A binder for this site on bacterial endonuclease III, a DNA repair enzyme, faces a mixed chemical problem. The surface is rich in arginine but also carries acidic side chains and patches of hydrocarbon, so one small protein must meet both kinds of charge while fitting against the nonpolar ground between them. Every structure and binding outcome described here is a computational prediction, not a measurement.

The target sequence is: MTPAAATWSRPAPRRVRAIRDRLRTMYGRPIAPPHRRPLDELVLTVLSQSTNDRNRDVAYLRLTRALPTWEAVRDAPVSVVEEAIRPGGISKVKSARIQAILRAIGDPLSLDDLASMSVADAQRELCALPGVGRKTAACVLCFAFGMHDVPVDTHVSRVGSRLHLFRPKAGFEEMHDTMLALTPEGQALELHVNLLRHGRRTCHARIPDCASCALRRMCPERRG

The starting design, a 63-residue minibinder, is: MTIEEKAEILEEFRDIYETTPEADLEAAVKKLKPTLTPEEVEFVKSSSIEGPAMSFVKKVLSE

The two are predicted to dock like this:
């Protein structure tokens, strides 16, 4: 008989706390105050798709120079928005999406009411916007409002998958649900930033630096 | 300031946040500050470009 294939089960809370603590030894306890600019975060996150940070920032800076208010961005001809954000790539798709989102938010053009909602209700409101998924919603809730939501980007996804935090073949929505369940209250930003730092500095996509990894002894996917 | 110059300054601060040990982050931000003109400092402090790195940097530059 061949051995049964390994099965996944949700990590115990003590394993998650151990991961957090070891990440703290490598990267510290990050501080980033909630910035209270949820519309800006939402548009930045749309612009970040399929591009790098530099080009995203150039697109954003061009957009806000050309159209200094979100009402102006909402109401401009789409060709003006598209031209402004061209350096960020896929500008036809992004320009239409930005305007559709801003129109769906409506009048007043504000997301400030999210601050008084439960995370679940705020997630539902944001994900109802055109083309806004769980990662974008989590960026707004975590970074702008300091709420308990963990954005799952490619780094968090890779590191979390290698640590077996996620069910094999989990989609991004399930990964976000899992991070919400696993992350200690009040530590969403810390865990997000340190998982992202780990993915960028140590647990690289092609060749992870397991020799330098403080999680090595507890990582089921360690190499060497 | 050109858009490209603005983006470059933001990139430098993000690189500090991403590569510097947490205990040294505040000092690294403060060390970069005097290499910038007052206009460049004000741009970073008042920009609506956000995220964890920029939230931290803006806090330090405002202190």
């Amino acid at each position: 008989m061949t051995p049964a294939a390994a099965t996944w089960s949700r990590p115990a809370p003590r394993r998650v706390r151990a991961i957090r603590d070891r990440l703290r030894t490598m990267y510290g306890r990050p501080i980033a105050p909630p910035h209270r600019r949820p519309l800006d975060e939402l548009v930045l996150t749309v612009l970040s798709q399929s591009t790098n940070d530099r080009n995203r920032d150039v697109a954003y800076l061009r957009l806000t120079r050309a159209l200094p208010t979100w009402e102006a961005v909402r109401d401009a001809p789409v060709s003006v928005v598209e031209e402004a954000i061209r350096p960020g790539g896929i500008s036809k798709v992004k320009s239409a999406r930005i305007q559709a989102i801003l129109r769906a938010i409506g009048d007043p053009l504000s997301l400030d009411d999210l601050a008084s909602m439960s995370v679940a209700d705020a997630q539902r409101e944001l994900c109802a916007l055109p083309g806004v998924g769980r990662k974008t919603a989590a960026c707004v809730l975590c970074f702008a409002f300091g709420m308990h939501d963990v954005p799952v980007d490619t780094h968090v996804s890779r590191v979390g998958s290698r640590l077996h935090l996620f069910r094999p073949k989990a989609g991004f929505e399930e990964m976000h649900d899992t991070m919400l369940a696993l992350t200690p209250e009040g530590q969403a930003l810390e865990l997000h930033v340190n998982l992202l730092r780990h993915g960028r500095r140590t647990c690289h996509a092609r060749i992870p630096d397991c020799a330098s990894c403080a999680l090595r002894r507890m990582c089921p996917e360690r190499r060497g | 300031m050109t858009i490209e110059e603005k983006a470059e300054i933001l990139e430098e601060f993000r690189d500090i946040y991403e590569t510097t040990p947490e205990a040294d982050l505040e000092a690294a931000v403060k060390k970069l500050k005097p290499t910038l003109t007052p206009e460049e400092v004000e741009f970073v402090k008042s920009s609506s470009i956000e995220g964890p790195a920029m939230s931290f940097v803006k806090k330090v530059l405002s202190e």

In the starting model, the binder's first helix runs along the target's helices, from Ile3 near target Leu61 to Glu18 at target Arg200. The binder's second helix contributes Glu22, its loop from Ser47 to Glu50 lies by target Arg37 and Tyr60, and its fourth helix meets the target loop around Pro33. Each variant is made from, and compared with, the best design so far, called the current lead.

The variant combining E18D, E22P and K59A is predicted to bind far less tightly than the current lead. Binder Asp18 keeps the salt bridge to target Arg200 but loses the backbone hydrogen bond with Arg201. Binder Pro22 rests against target Met26 and Tyr27, giving up the glutamate's contact with Gly28 through Pro30 and its salt bridge to Arg197. Binder Ala59 hardly reaches target Pro33. All three swaps shorten a side chain, and the loss cannot be assigned to any one.

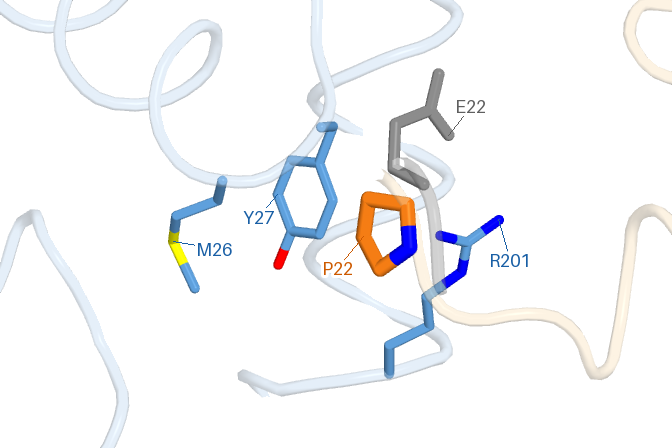
E22P near target Met26, Tyr27 and Arg201, with the old binder laid onto the new pose, the old side chain gray, the new one orange and target residues blue. Dashes in these pictures mark polar contacts in a single prediction; the description keeps to bonds found in a majority of the models.

Introduced together, I3S, A7M and E11N greatly impair predicted binding. No reliable pose emerges, so only the old contacts can be read. Binder Ile3 lies against target Val58, Leu61, Arg62 and Arg65, Ala7 just grazes the same helix, and Glu11 pairs with target Arg54. Lost nonpolar surface, added bulk and lost charge are all plausible causes.

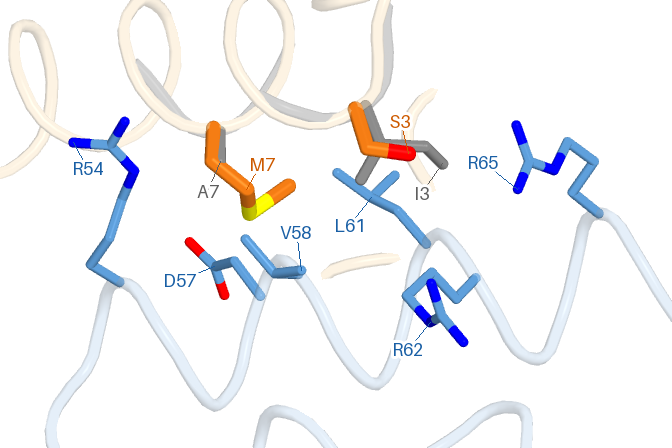
I3S and A7M laid onto the earlier design's pose, with target Arg54, Asp57, Val58, Leu61, Arg62 and Arg65.

Against the current lead, E11P alone likely loses on binding by a wide margin. The binder's salt bridge to target Arg54 disappears, and the proline makes no lasting contact in its place. Proline also lacks the amide hydrogen that a helix needs, so the cost may reflect a distorted first helix as well as the missing charge.

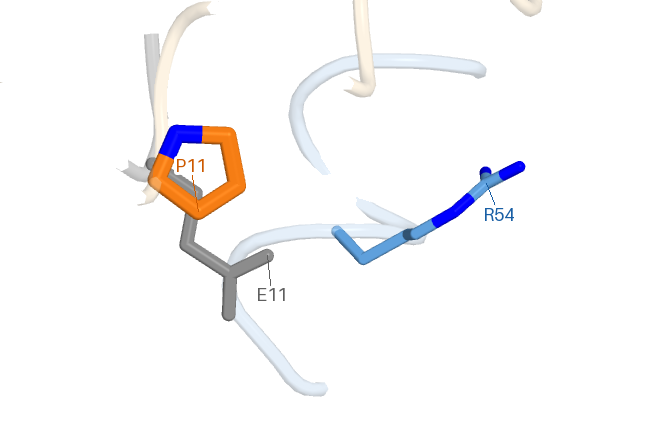
E11P beside target Arg54.

The swaps E8Q, E18R and S47A together reduce predicted affinity. Binder Gln8 gains a hydrogen bond to target Arg54, while Ala47 loses the serine's backbone hydrogen bond with target Arg37. Binder Arg18 forms a salt bridge with target Asp53 but now faces a like charge in Arg200, the glutamate's former partner. With opposite charges nearby, either sign at this position meets some repulsion, though the reversal is not tested alone.

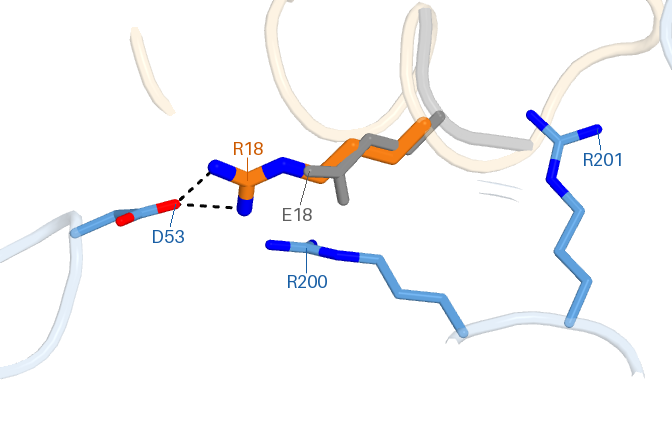
E18R among target Asp53, Arg200 and Arg201.

The I49V variant is predicted to bind more tightly, and it becomes the current lead. In the binder's loop, isoleucine touches target Leu44, Asp57, Tyr60 and Leu61, whereas valine keeps only Tyr60 and Leu61. Elsewhere, binder Tyr17 gains a hydrogen bond to the backbone of target Ile31. The smaller branched side chain may let the whole binder settle more comfortably, an inference suggested by that distant gain.

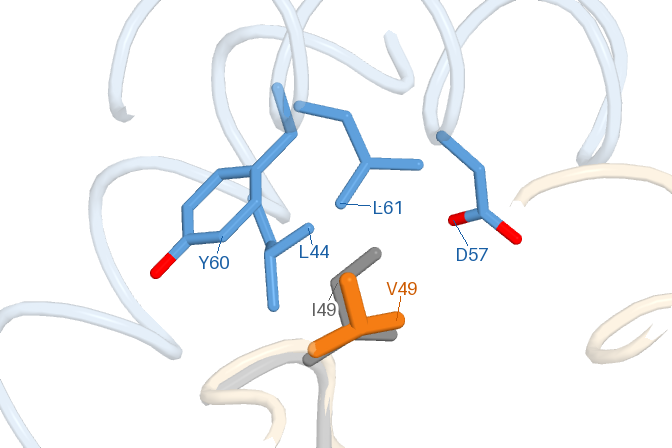
I49V with target Leu44, Asp57, Tyr60 and Leu61.

When introduced into this lead, K6A, E11P and E18K severely impair predicted binding, and the binder cannot be placed with confidence. In the lead, binder Lys6 only brushes target Leu61, but Glu11 and Glu18 pair with target Arg54 and Arg200. Both acids are now gone. Because E11P was very costly alone, this result says little about the other two swaps.

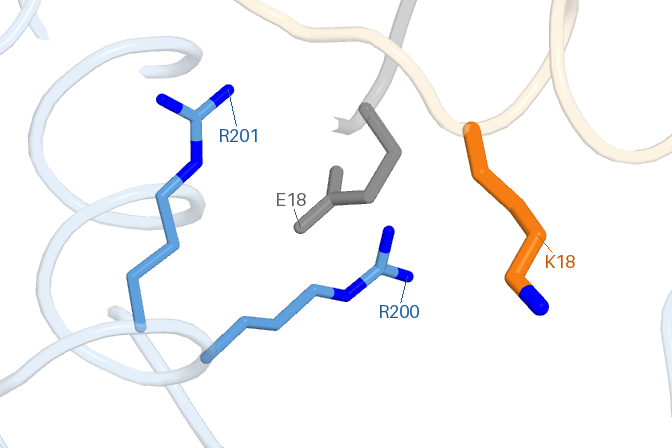
E18K laid onto the earlier design's pose, with target Arg200 and Arg201.

Against the current lead, S48G likely ties on binding and is not adopted. Binder Ser48 sits against target Arg37, Asp40 and Tyr60 and hydrogen bonds to the tyrosine, while glycine only skims them. Binder Ser46 gains a backbone hydrogen bond with target Arg37, although Glu50 loses its salt bridge there. Glycine's flexibility may allow a loop adjustment that offsets the lost contacts.

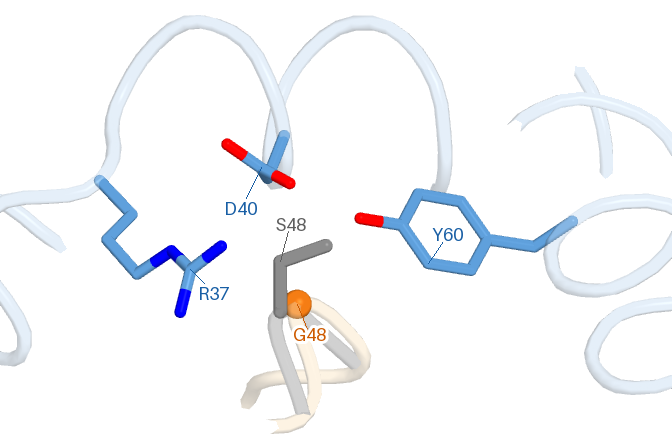
S48G near target Arg37, Asp40 and Tyr60.

The E50Q swap is about neutral for predicted affinity, leaving the lead unchanged. Binder Gln50 still lies against target His35 and Arg37, and it trades the salt bridge to Arg37 for a hydrogen bond to Asp40. The neighboring binder serines lose some contact. An amide seems to serve as well as an acid at a spot flanked by both charges.

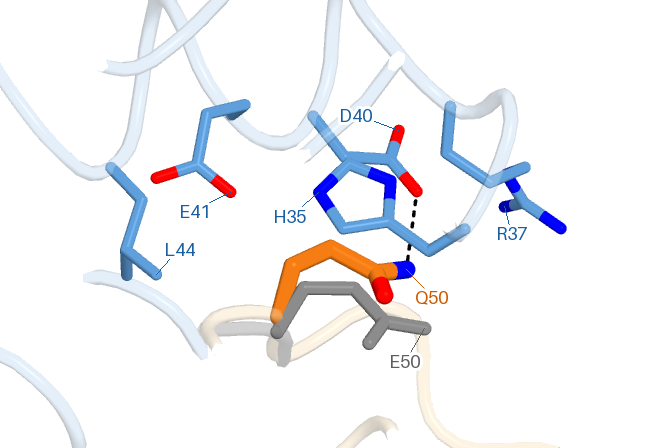
E50Q with target His35, Arg37, Asp40, Glu41 and Leu44.

The variant carrying E8D, L10A and E22Q is expected to bind less tightly than the current lead. Binder Asp8 gains a salt bridge to target Arg54, and Ala10 gives up the leucine's faint contact with target Leu61. Binder Gln22 stays against target Gly28 through Pro30, but its link to Arg197 becomes an ordinary hydrogen bond. That lost charge pairing, or poorer packing within the binder without its leucine, could outweigh the new bridge.

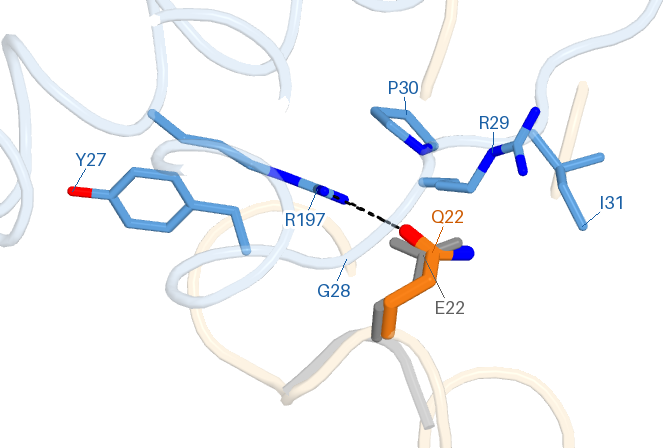
E22Q beside target Tyr27 through Ile31 and Arg197.

Introduced alone, A7R greatly impairs predicted binding and leaves no trustworthy model of the complex. Binder Ala7 faces target Arg54, Asp57, Val58 and Leu61, touching them only lightly. Arginine probably finds too little room between the helices, and it brings a positive charge near Arg54. Methionine here also belonged to a variant without a reliable pose, consistent with a need for a small residue.

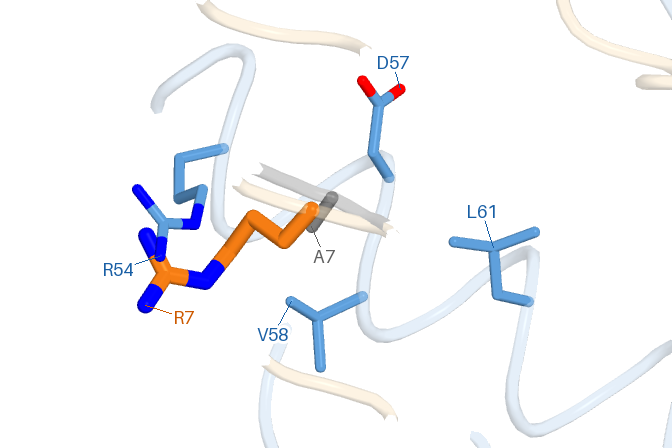
A7R laid onto the earlier design's pose, with target Arg54, Asp57, Val58 and Leu61.

Against the current lead, F56L likely loses heavily on binding. Binder Phe56, in the fourth helix, presses against target Ile31, whereas leucine makes only glancing contact with Ile31 and Pro33. The hydrogen bond from binder Tyr17 to the Ile31 backbone also goes. Since leucine is itself hydrophobic, the reach and broad face of the ring appear to be what matters.

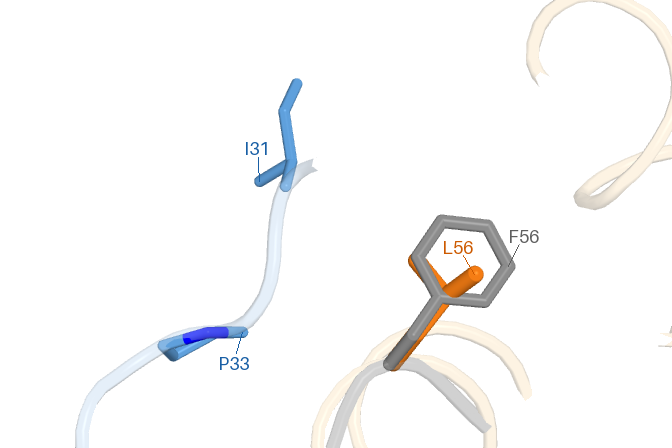
F56L near target Ile31 and Pro33.

Together, I3P, T19N and S48P sharply reduce predicted affinity. Binder Pro3 retains target Arg62 and Arg65 but loses the nonpolar Val58 and Leu61. Binder position 19 remains marginal to target Arg201. Binder Pro48 shifts toward target Leu61 and Thr64, leaving Arg37 and Asp40 and losing the hydrogen bonds with Tyr60. Either proline could be responsible, through lost contacts or a constrained backbone.

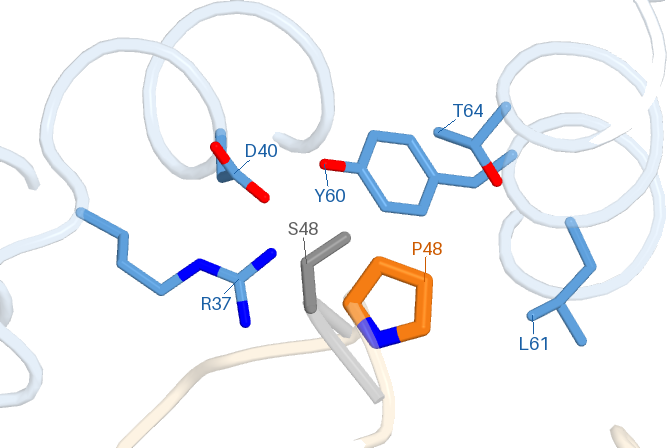
S48P with target Arg37, Asp40, Tyr60, Leu61 and Thr64.

The Y17K variant is predicted to bind much less tightly than the current lead. Binder Tyr17 lies against target Val193 and hydrogen bonds to the Ile31 backbone. Lysine does neither, and merely grazes target Arg197 and Arg201. The likely explanation is that a ring covering nonpolar surface has given way to a flexible positive chain among arginines.

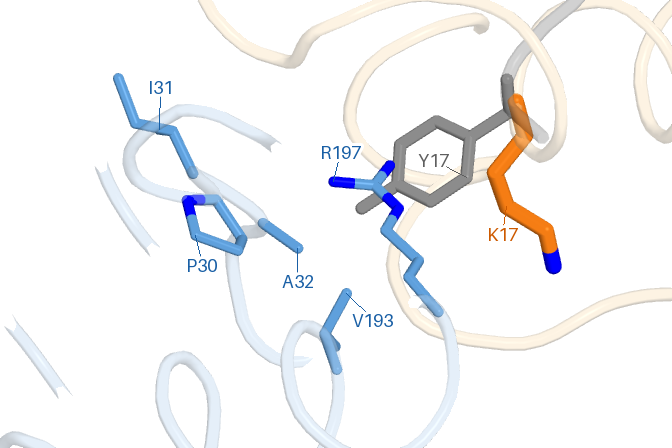
Y17K with target Pro30, Ile31, Ala32, Val193 and Arg197.

When introduced into the lead, S47Q greatly impairs predicted binding. Yet binder Gln47 keeps the serine's backbone hydrogen bond with target Arg37, and no other contact is seen to change. The contacts do not explain this result.

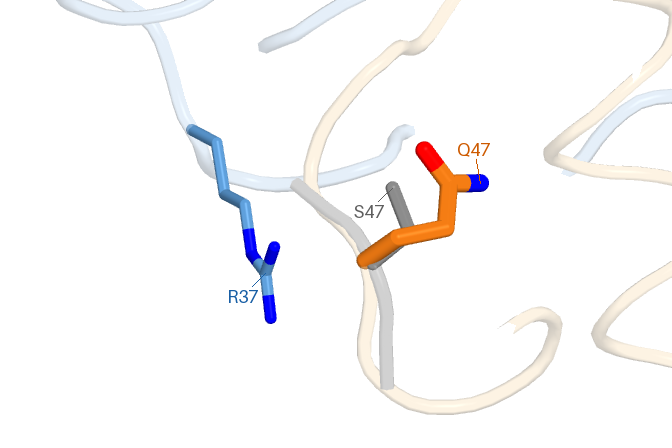
S47Q beside target Arg37.

Against the current lead, S55D likely loses by a wide margin, and no dependable pose is found. Binder Ser55 nestles against target Ala32 and Pro33 and hydrogen bonds to the Pro33 backbone. Aspartate is larger and cannot ordinarily donate a hydrogen bond, so it would presumably press a negative charge toward a backbone carbonyl.

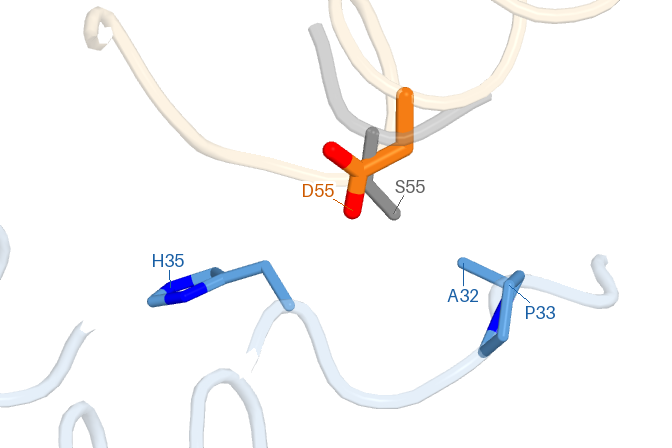
S55D near target Ala32, Pro33 and His35.

The swaps E18D, S55P and K58P strongly reduce predicted affinity, and the binder's placement is again uncertain. They shorten the acid facing target Arg200, remove the hydroxyl beside target Pro33 and delete a like charge near target Arg37. Any relief from the last is probably overwhelmed by two prolines in the binder's fourth helix, although the effects cannot be separated.

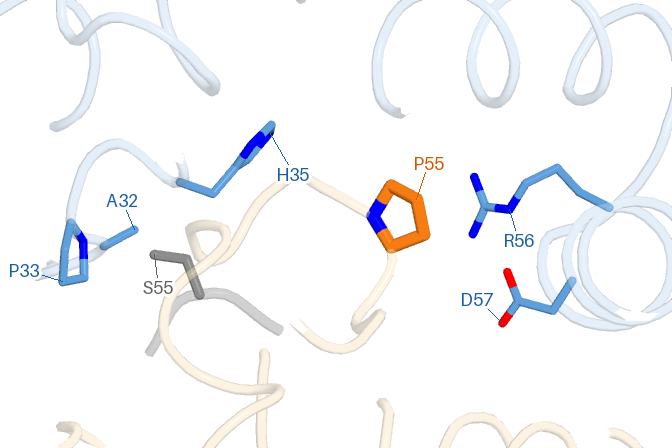
S55P laid onto the earlier design's pose, with target Ala32, Pro33, His35, Arg56 and Asp57.

The S48A variant is expected to bind far less tightly than the current lead. Binder Ala48 touches target Tyr60 but loses the hydrogen bonds to it and the contacts with Arg37 and Asp40, and binder Tyr17 lets go of the target's Ile31 backbone. The missing hydroxyl cannot be the whole reason, because glycine tied. Alanine may offer neither serine's bonding nor glycine's freedom to compensate.

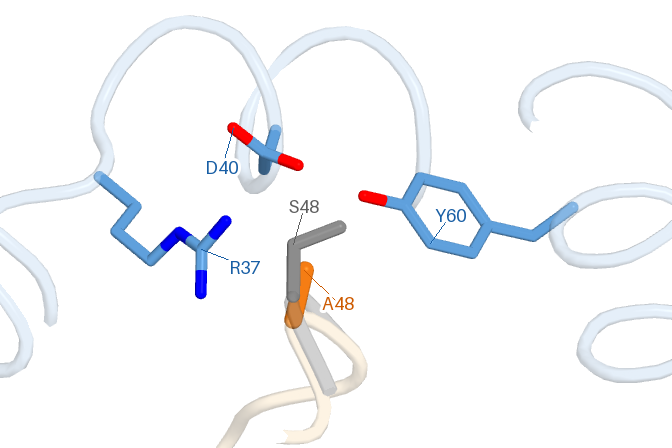
S48A near target Arg37, Asp40 and Tyr60.

Introduced together, E8D, Y17W and S48G improve predicted binding, and this variant becomes the current lead. Binder Asp8 forms a salt bridge with target Arg54. Binder Trp17 keeps the contact with target Val193 without the hydrogen bond to Ile31, and Gly48 again only skims the target while binder Ser46 bonds with Arg37. Along the binder's first helix, Glu4 gains a backbone hydrogen bond with target Arg54 and Leu10 meets target Asp57. S48G alone tied, which points to the other swaps or to the combination, but neither Asp8 nor Trp17 is tested alone.

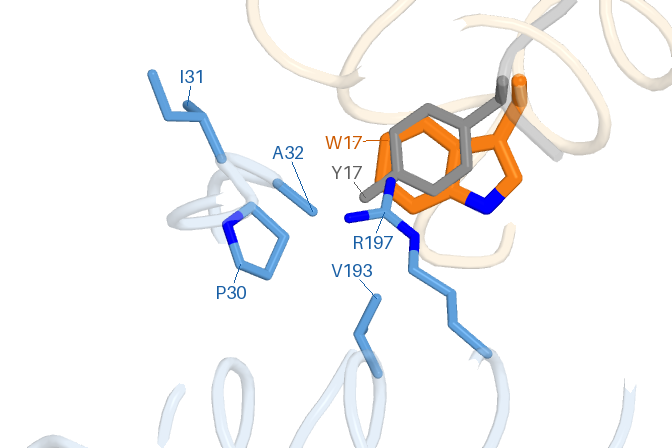
Y17W with target Pro30, Ile31, Ala32, Val193 and Arg197.

This design, carrying E8D, Y17W, S48G and I49V, is the best overall. Its modelled interface is confident, and it is predicted to bind far better than the starting design.

Its sequence is: MTIEEKADILEEFRDIWETTPEADLEAAVKKLKPTLTPEEVEFVKSSGVEGPAMSFVKKVLSE

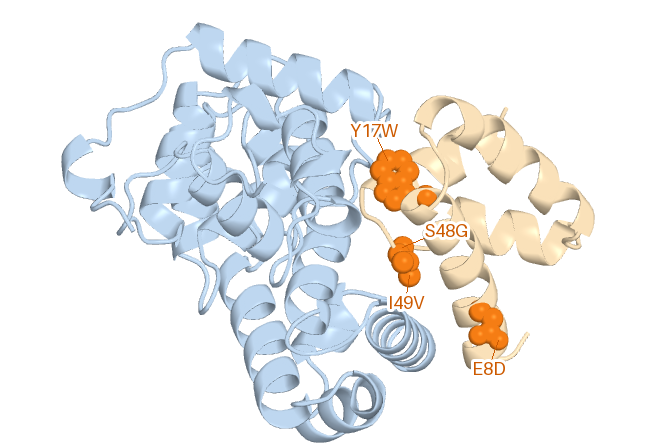
The final complex, with the target pale blue, the binder pale orange and the side chains that differ from the start as orange spheres.

The predictions favor a binder that meets the target's arginines with acids: binder positions 8 and 11 at Arg54, 18 at Arg200 and 22 at Arg197. Most of that evidence comes from combined swaps, and the acid at binder position 50 can give way to glutamine. They also favor aromatic rings at binder position 17, against target Val193, and at 56, against target Ile31. Binder Ile3 on the target helix around Leu61, Pro52 against target Phe143, Leu189 and Val193, and Arg14 paired with target Asp53 and Asp57 persist in the final model, though none is tested alone.

Where the chains come close, the predictions favor small side chains on the binder: alanine at 7, serine at 47 and 55, serine or glycine at 48, and valine over isoleucine at 49. They argue against arginine at 7, lysine at 17, glutamine at 47, alanine at 48, aspartate at 55, leucine at 56, and prolines introduced into the helices that face the target.